# Two Arginines and a Glycine-Rich Loop: A Nanobody Meets a Thermonuclease Family Protein

An arginine on a β-strand is the most distinctive feature of this site. It is long and positively charged, with a flat end group that a neighbor can pack against or pair with. A second arginine sits on a nearby helix, and around the pair lie greasy side chains and a run of glycines that offer little but backbone. The target is a thermonuclease family protein from a *Phenylobacterium* species, and the binder is a nanobody, numbered here straight along its chain.

Target sequence: MPSYLGKGKTFSGPVTYVGDADSLCVAVGGRAPENLVEVRVADFYGPEINAPGGRDGKATLERIVKDRHVVCTAGRRSYDRVVATCRLGGVTIGDLMRGAGVEEGGNGR

Starting nanobody: QVQLVESGGGLVQPGRSLRLSCAASGYTYSILLMAWYRQAPGKQRELVASILDNGKAFYADSVKGRFTISRDNGKNTVYLQMNSLKPEDTAVYYCNVNSNRYWGQGTQVTVSS

In silico complex, binder last:
Amino acid sequence: MPSYLGKGKTFSGPVTYVGDADSLCVAVGGRAPENLVEVRVADFYGPEINAPGGRDGKATLERIVKDRHVVCTAGRRSYDRVVATCRLGGVTIGDLMRGAGVEEGGNGR
Amino acid sequence: QVQLVESGGGLVQPGRSLRLSCAASGYTYSILLMAWYRQAPGKQRELVASILDNGKAFYADSVKGRFTISRDNGKNTVYLQMNSLKPEDTAVYYCNVNSNRYWGQGTQVTVSS
């Protein structure tokens, strides 16, 4: 993960991997693996992969964003991840996931 | 293999309309998200509109109120109705489904007096 990524920074690139319904990896400029940014999606609270709905949520996020270019604004870091709001063509991932009918876990009603 | 065929482009005067179509074939699974992108000379390709299989649509700010995206799930076809066209809408328009790895040749839209 590039050292310059912190609160308020914008980064962009293709989504190379989706971990679950609110986790993904964005490849920014440079060489792997240093160019990989692990993201927790800020505006969607998805079910965990092993919880009810988790596999469906992961699959839905993959079909929406994998291999597509997103633009993200970084928030706080969480150890080796960044919490970020990411947009596909100006639409946030949270809005796309809710539009697709994925139920949020916990507080994401 | 997966094929995307765009059609409906042309040369039109400002204020006129065009309707674009894109047929997707070669898919063995349902198509969740269909989208239109455009690329003007010297510019990066940009998302114009997208639509989920339940009909929920999303638009770039520059086309809201003028463009309408729609789809026919039975035909795996996405449409873009472009009204009130402006010279800045001049671009090659591409459709895209589920993956950014496959792009067709696109269809040219030119808006000029």
């Amino acid at each position: 993960m590039p050292s310059y990524l912190g609160k308020g920074k914008t980064f962009s690139g293709p989504v190379t991997y989706v971990g679950d319904a609110d986790s993904l990896c964005v490849a920014v400029g440079g060489r792997a693996p240093e160019n990989l940014v692990e993201v927790r999606v800020a505006d969607f609270y998805g079910p965990e992969i092993n919880a009810p709905g988790g596999r469906d949520g992961k699959a839905t996020l993959e079909r929406i964003v994998k291999d597509r270019h997103v633009v993200c604004t970084a928030g706080r870091r969480s150890y080796d991840r960044v919490v970020a709001t990411c947009r596909l063509g100006g639409v946030t991932i949270g809005d796309l996931m809710r539009g697709a009918g994925v139920e949020e876990g916990g507080n994401g009603r | 293999q997966v094929q995307l065929v765009e059609s409906g482009g042309g040369l039109v005067q400002p204020g006129r309309s065009l309707r674009l179509s894109c047929a997707a074939s070669g898919y063995t699974y349902s198509i969740l998200l269909m989208a239109w992108y455009r690329q003007a000379p010297g510019k990066q390709r940009e998302l114009v509109a997208s639509i989920l299989d339940n009909g929920k649509a999303f638009y770039a700010d520059s086309v809201k109120g003028r463009f309408t995206i729609s789809r026919d799930n039975g035909k795996n076809t996405v449409y873009l109705q472009m009204n009130s066209l402006k010279p800045e809408d001049t671009a090659v328009y591409y459709c895209n489904v589920n993956s950014n790895r496959y792009w067709g040749q696109g269809t040219q839209v030119t808006v000029s007096s």

The strand arginine is R68, and its helical partner is R63, next to I64. The loop runs from L88 through G89 and G90 to V91, and a further helical stretch contributes D95, L96, G99 and A100. Structures and outcomes here are computed, not measured: each verdict on binding reflects how a structure prediction model rated the interface. Whether any of these designs really binds is unknown.

## CDR2 and CDR3, at the rim of the site

How does predicted affinity change with K56G+S99T? K56 is in CDR2 and S99 in CDR3. The starting design is not placed with confidence, so there are no reliable earlier contacts to describe. Predicted affinity rises, and this design becomes the current lead. T99 now rests against the target's L88, while G56 makes only slight contact with G99. Threonine's extra methyl group plausibly suits a greasy neighbor like L88, but the two substitutions came together, so neither can claim the gain.

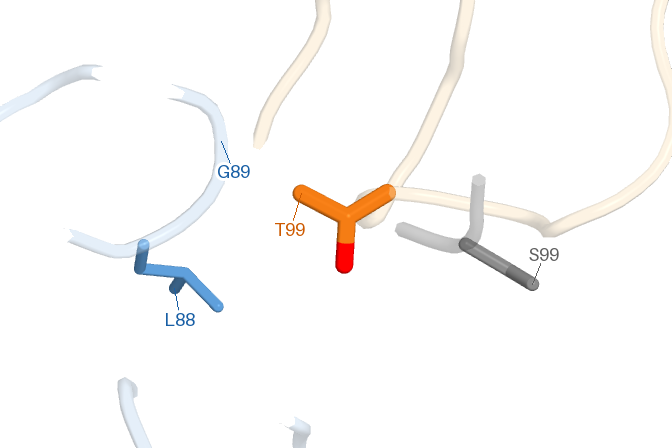
Close-up of S99T, with the old side chain in gray, the new one in orange and the target's L88 and G89 in blue. Here and below, any dashes link polar atoms that lie close in one sampled model; the discussion ignores those that don't recur across predictions.

With R101D, is binding to the target tightened or loosened? R101, also in CDR3, has no lasting contact with the target in the current lead. Tightened, by the look of it, and the substitution is carried forward. D101 has no lasting contact either, so the contacts don't explain the gain. One possibility is charge: the site holds two arginines, and a negative residue nearby should be more welcome than a positive one.

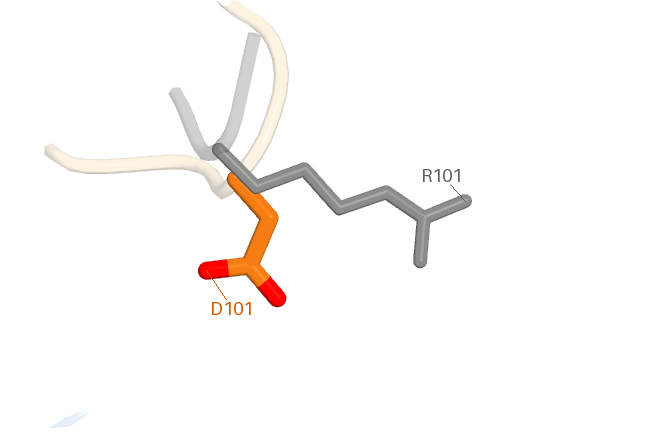
Close-up of R101D, with no target residue near enough to be drawn.

## CDR1, facing the helix and the loop

What is the expected binding outcome of L33V relative to the current lead? L33 sits in CDR1 and lightly touches the target's L88 and L96. The outcome is likely much impaired, and the lead stays as it was. The model no longer places V33 with confidence, so its contacts can't be read. Valine is also greasy but shorter, and may not reach as well between those two leucines.

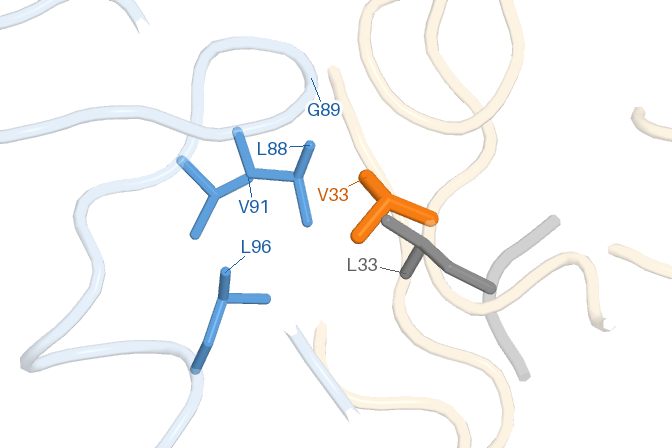
Close-up of L33V near the target's L88, G89, V91 and L96.

What does L32M do to predicted affinity? The neighboring CDR1 residue, L32, packs against R63 and I64 on the target's helix. Predicted affinity rises, and M32 joins the current lead. The new side chain still packs on I64, though its contact with R63 is no longer seen. The contact list alone therefore doesn't account for the gain; methionine's longer, more flexible chain may simply settle better here.

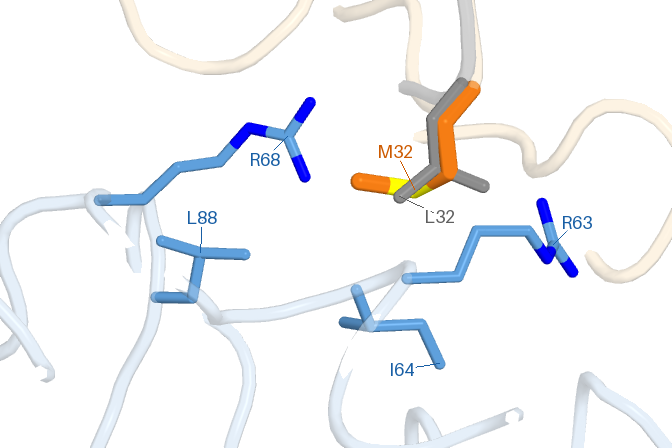
Close-up of L32M near the target's R63, I64, R68 and L88.

## Between R68 and the helix

With N98E, is binding tightened or loosened? N98 is in CDR3 and packs against R68, and glutamate would bring a negative charge to that arginine. Loosened, by the look of it, and by a wide margin, so N98 stays. E98 does form a salt bridge with R68, and M32 gains contact with R63. Yet L47 loses its packing on G90, and F58 loses its packing on L96 and G99. The likely reading is that one new charge pair doesn't repay the greasy contacts lost elsewhere.

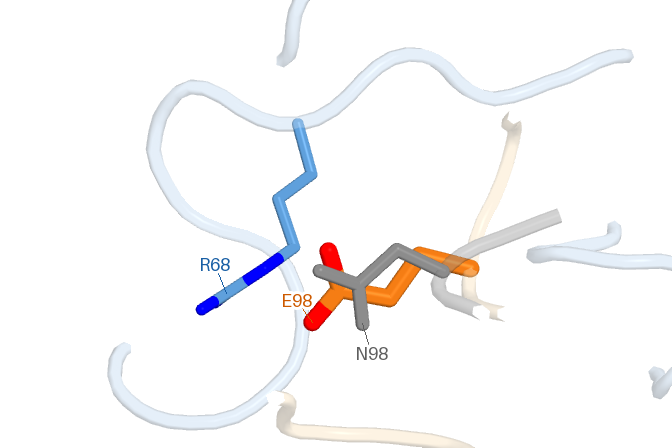
Close-up of N98E beside the target's R68.

Relative to the current lead, what is the expected outcome of L33I? The starting point is again L33, with its light touch on L88 and L96. Likely impaired, though less severely than with valine, and the lead is unchanged. I33 lightly touches I64 and L88 but not L96, while M32 picks up R63. Isoleucine has the same number of carbons as leucine, so the difference probably lies in shape: its branch sits closer to the backbone.

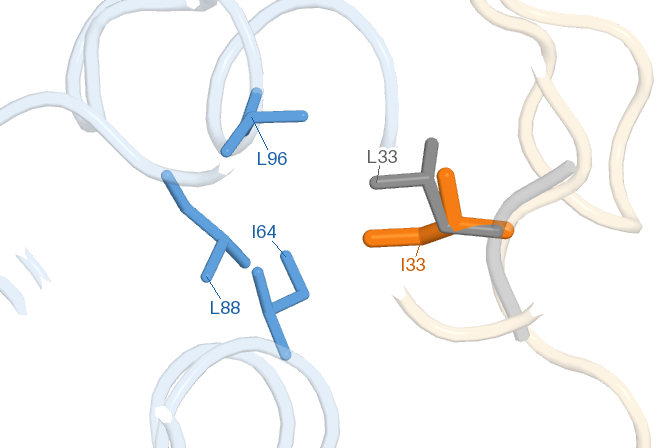
Close-up of L33I near the target's I64, L88 and L96.

How does N100S change predicted affinity? N100, in CDR3, makes no lasting contact with the target. Predicted affinity rises, and S100 is carried forward. Serine makes no lasting contact either, but M32 now packs on R63 as well as I64. Any benefit is presumably indirect, perhaps because a smaller side chain lets the loop settle differently; the contacts can't confirm it.

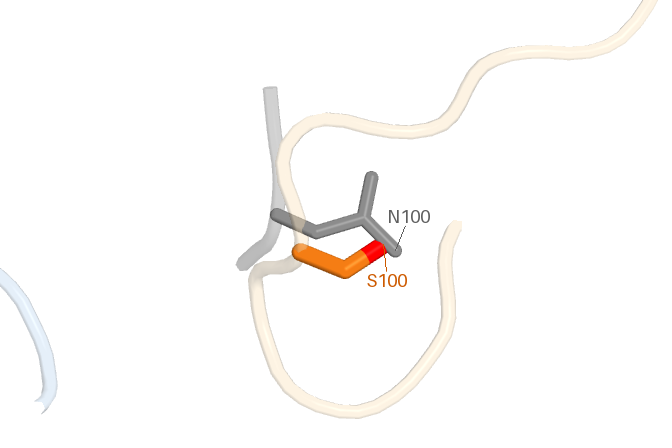
Close-up of N100S, with no target residue near enough to be drawn.

With M32L, is binding tightened or loosened? This returns position 32 to leucine in the background of the current lead, where M32 packs on both R63 and I64. Loosened, it seems, and heavily, so methionine stays. L32 packs on the same two residues, so the contact list doesn't explain the loss. It does agree with the earlier exchange in the opposite direction, and methionine's extra reach and flexibility remain a reasonable guess.

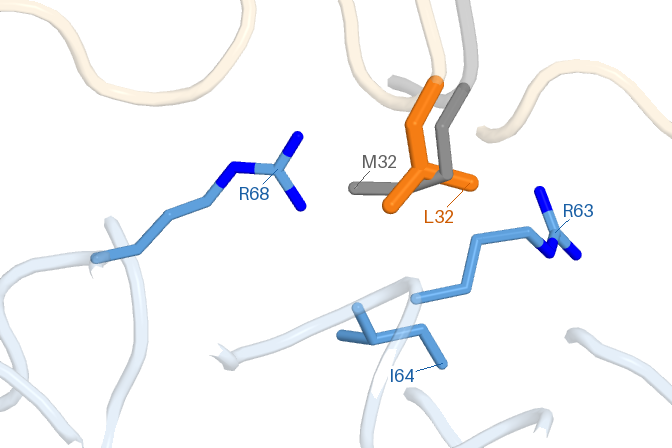
Close-up of M32L near the target's R63, I64 and R68.

What is the expected binding outcome of N98S relative to the current lead? N98 still packs against R68, and serine is polar too, only smaller. Likely much impaired; the lead keeps its asparagine. S98 only grazes R68, which fits the idea that the shorter side chain covers too little of the arginine.

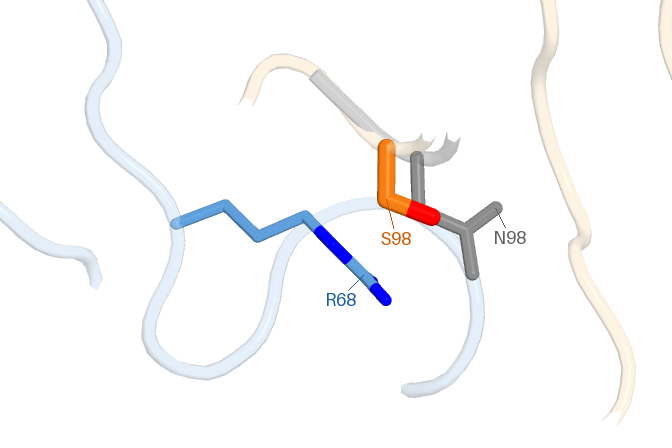
Close-up of N98S beside the target's R68.

## Position 33, near V91 and L96

What happens to predicted affinity with L33F? In the current lead L33 lightly touches L96 alone, and phenylalanine offers a larger, aromatic surface. Predicted affinity falls sharply, and the substitution is dropped. F33 does pack on V91 and L96, and N54 gains a hydrogen bond to the backbone of A100. In exchange, M32 loses R63 and L52 loses G99. The bulky ring probably wins its own contacts by disturbing its neighbors'.

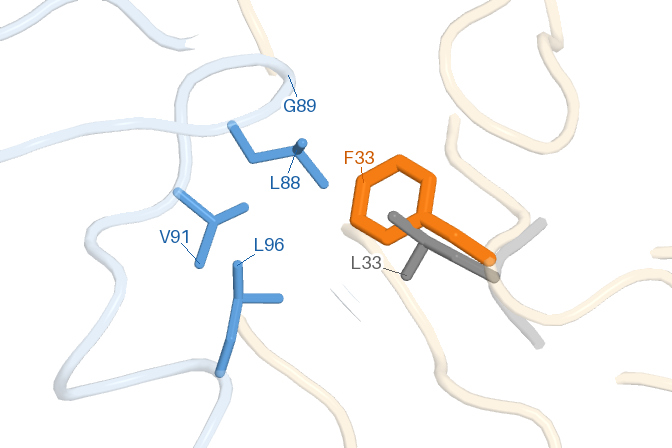
Close-up of L33F near the target's L88, G89, V91 and L96.

With L33H, is binding tightened or loosened? The same light contact with L96 is at stake, now with a polar ring in place of leucine. Loosened, by the look of it, and by a large step, so L33 stays. H33 isn't placed with confidence, which leaves no contacts to interpret. A polar side chain facing L96 and V91 is a likely mismatch.

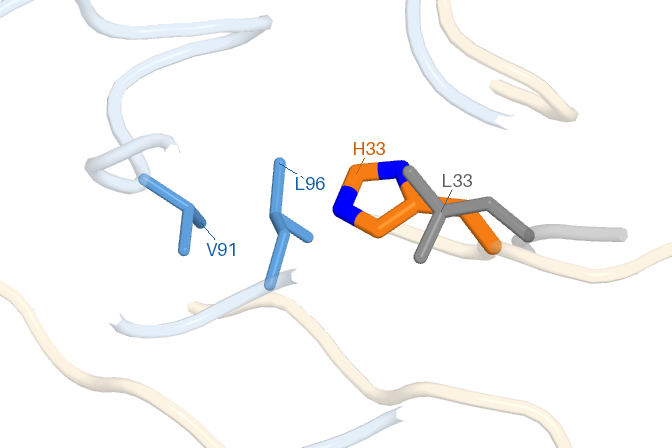
Close-up of L33H near the target's V91 and L96.

How does the paired design L33Q+L52Y compare with the current lead? L33 brushes L96, while L52, in CDR2, packs on G99 and A100. The expected outcome is likely impaired, and neither substitution is kept. The binder also sits differently on the target. Q33 makes a hydrogen bond to the backbone of G99, and Y52 packs on I64, L96 and A100 while also bonding to the backbone of L96 and A100. So many new contacts make the fall hard to explain from the list, and the pairing hides each substitution's share.

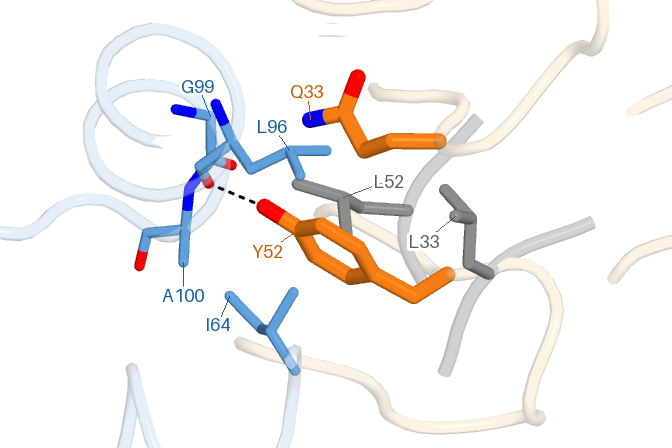
Close-up of L33Q+L52Y near the target's I64, L96, G99 and A100.

## CDR3 over the strand arginine

How does N98G change predicted affinity? Glycine would remove the side chain that packs against R68. Predicted affinity falls by a large amount, and the lead is unchanged. G98 isn't confidently placed. With no side chain, it has nothing to lay against the arginine, and glycine's added flexibility may also loosen the loop.

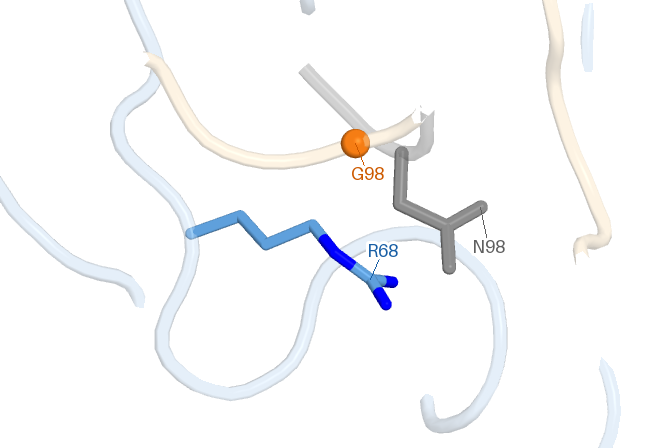
Close-up of N98G beside the target's R68.

With N98Q, is binding tightened or loosened? Glutamine keeps asparagine's amide group but adds one carbon, again where N98 packs on R68. Loosened, by the look of it, though less drastically than with glycine, serine or glutamate. Asparagine stays in the lead. Q98 reaches R68 through a hydrogen bond from its own backbone, and the side-chain packing is no longer seen. The right chemistry at the wrong length is a plausible reading.

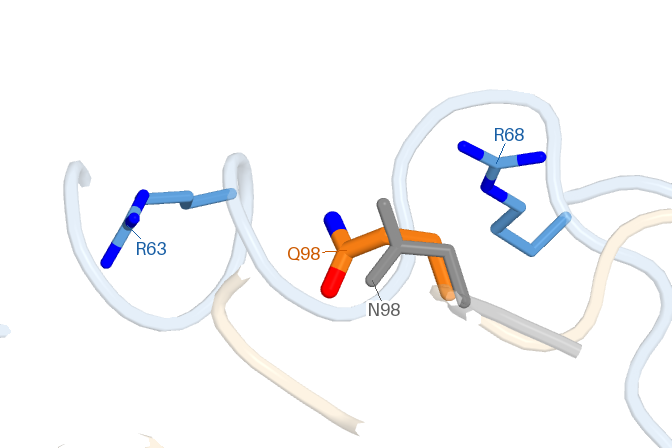
Close-up of N98Q near the target's R63 and R68.

## CDR2 against G99, A100 and R63

What is the expected binding outcome of L52F+T99I relative to the current lead? L52 packs on G99 and A100, and T99 packs on L88. Likely much impaired, so both original residues stay. Neither F52 nor I99 is placed with confidence. Phenylalanine's bulk may be awkward against such small target residues, but the design can't say which substitution does the harm.

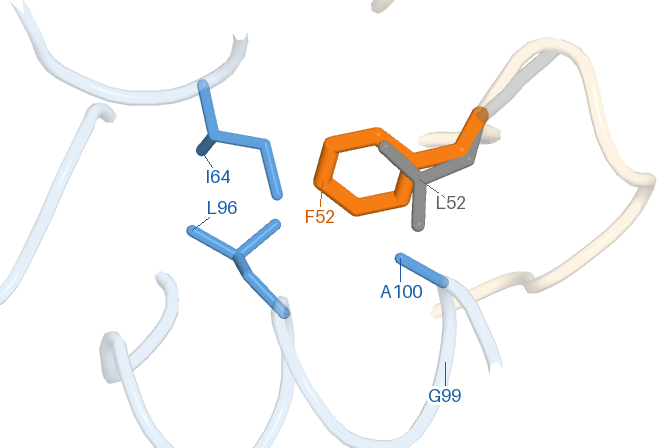
Close-up of L52F near the target's I64, L96, G99 and A100.

What does L52F+D53L do to predicted affinity? Here F52 returns with a different partner: D53, also in CDR2, forms a salt bridge with R63 in the current lead. Predicted affinity falls steeply, and the lead holds. Neither new side chain is confidently placed. Leucine can't pair with R63's charge, which probably contributes, though the share of each substitution remains unknown.

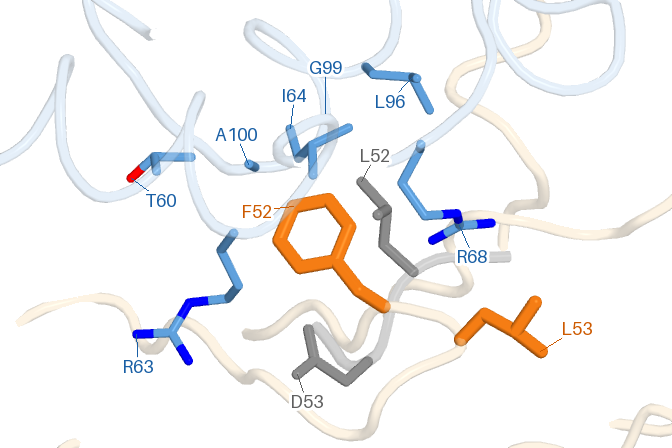
Close-up of L52F+D53L near the target's T60, R63, I64, R68, L96, G99 and A100.

## CDR1 beside the two arginines

With M32K, is binding tightened or loosened? M32 packs on R63 and I64, and lysine would keep a long chain but add a positive charge. Loosened, it seems, and by a wide margin, so M32 stays. The binder settles in a different pose, with K32 packing on G89 and V91 and its charge close to the like charge of R68. Repulsion from the arginines is the likely problem.

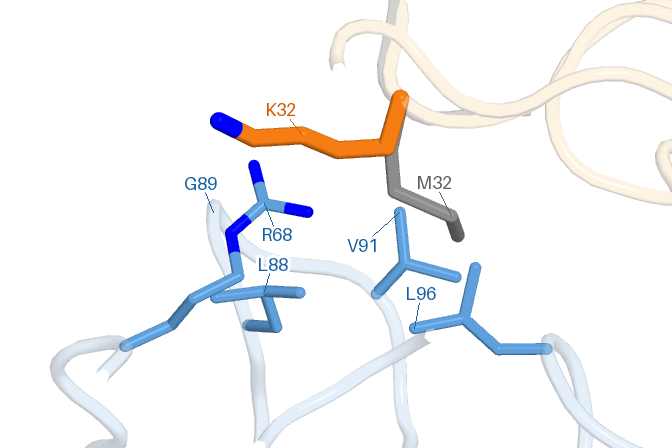
Close-up of M32K near the target's R68, L88, G89, V91 and L96.

## The design that leads at the end

The overall best is the design reached with N100S. It carries K56G, S99T, R101D, L32M and N100S, and its predicted affinity is far better than the starting design's.

Final nanobody: QVQLVESGGGLVQPGRSLRLSCAASGYTYSIMLMAWYRQAPGKQRELVASILDNGGAFYADSVKGRFTISRDNGKNTVYLQMNSLKPEDTAVYYCNVNTSDYWGQGTQVTVSS

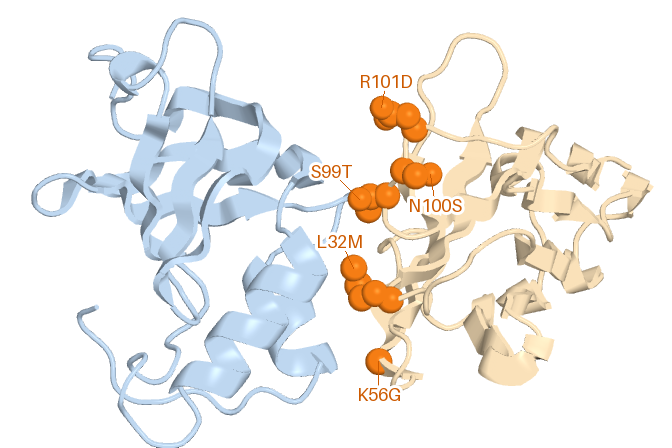
The whole final complex, with the target in pale blue, the binder in pale orange and the side chains that differ from the start shown as orange spheres.

## What this target wants from a binder

The predictions favor a binder that lays medium-sized greasy side chains against the helix and loop, and meets the two arginines without adding positive charge. At position 32, they prefer methionine over R63 and I64; leucine looks weaker in both directions of the exchange, and lysine far weaker. At position 33, leucine outperforms every alternative tried, whether shorter, differently branched, aromatic or polar, although glutamine was tested only alongside L52Y.

R68 wants asparagine at position 98. Serine and glycine offer too little, glutamine is a poorer fit, and glutamate shows that a salt bridge alone isn't enough. R63 is matched by D53, and losing that negative charge looks risky, though it was removed only together with L52F.

Against G99 and A100, the modelled interface uses L52. Larger aromatic residues there appeared only in weaker designs, always with a second substitution, so the caution is reasonable but not proven. T99 suits L88 in the model, with the same reservation. Positions 100 and 101 make no lasting contact, yet serine and aspartate are favored there, a reminder that residues off the interface can still matter.

The rest of the predicted interface was never varied. F58 packs across V91, D95, L96 and G99, and L47 packs on G90. Y37 and N54 form hydrogen bonds to the backbone of G89 and G99, a sensible way to hold glycines, which have no side chain to grip. The predictions give no reason to disturb these four, and the N98E design suggests that losing the packing of F58 and L47 may be costly.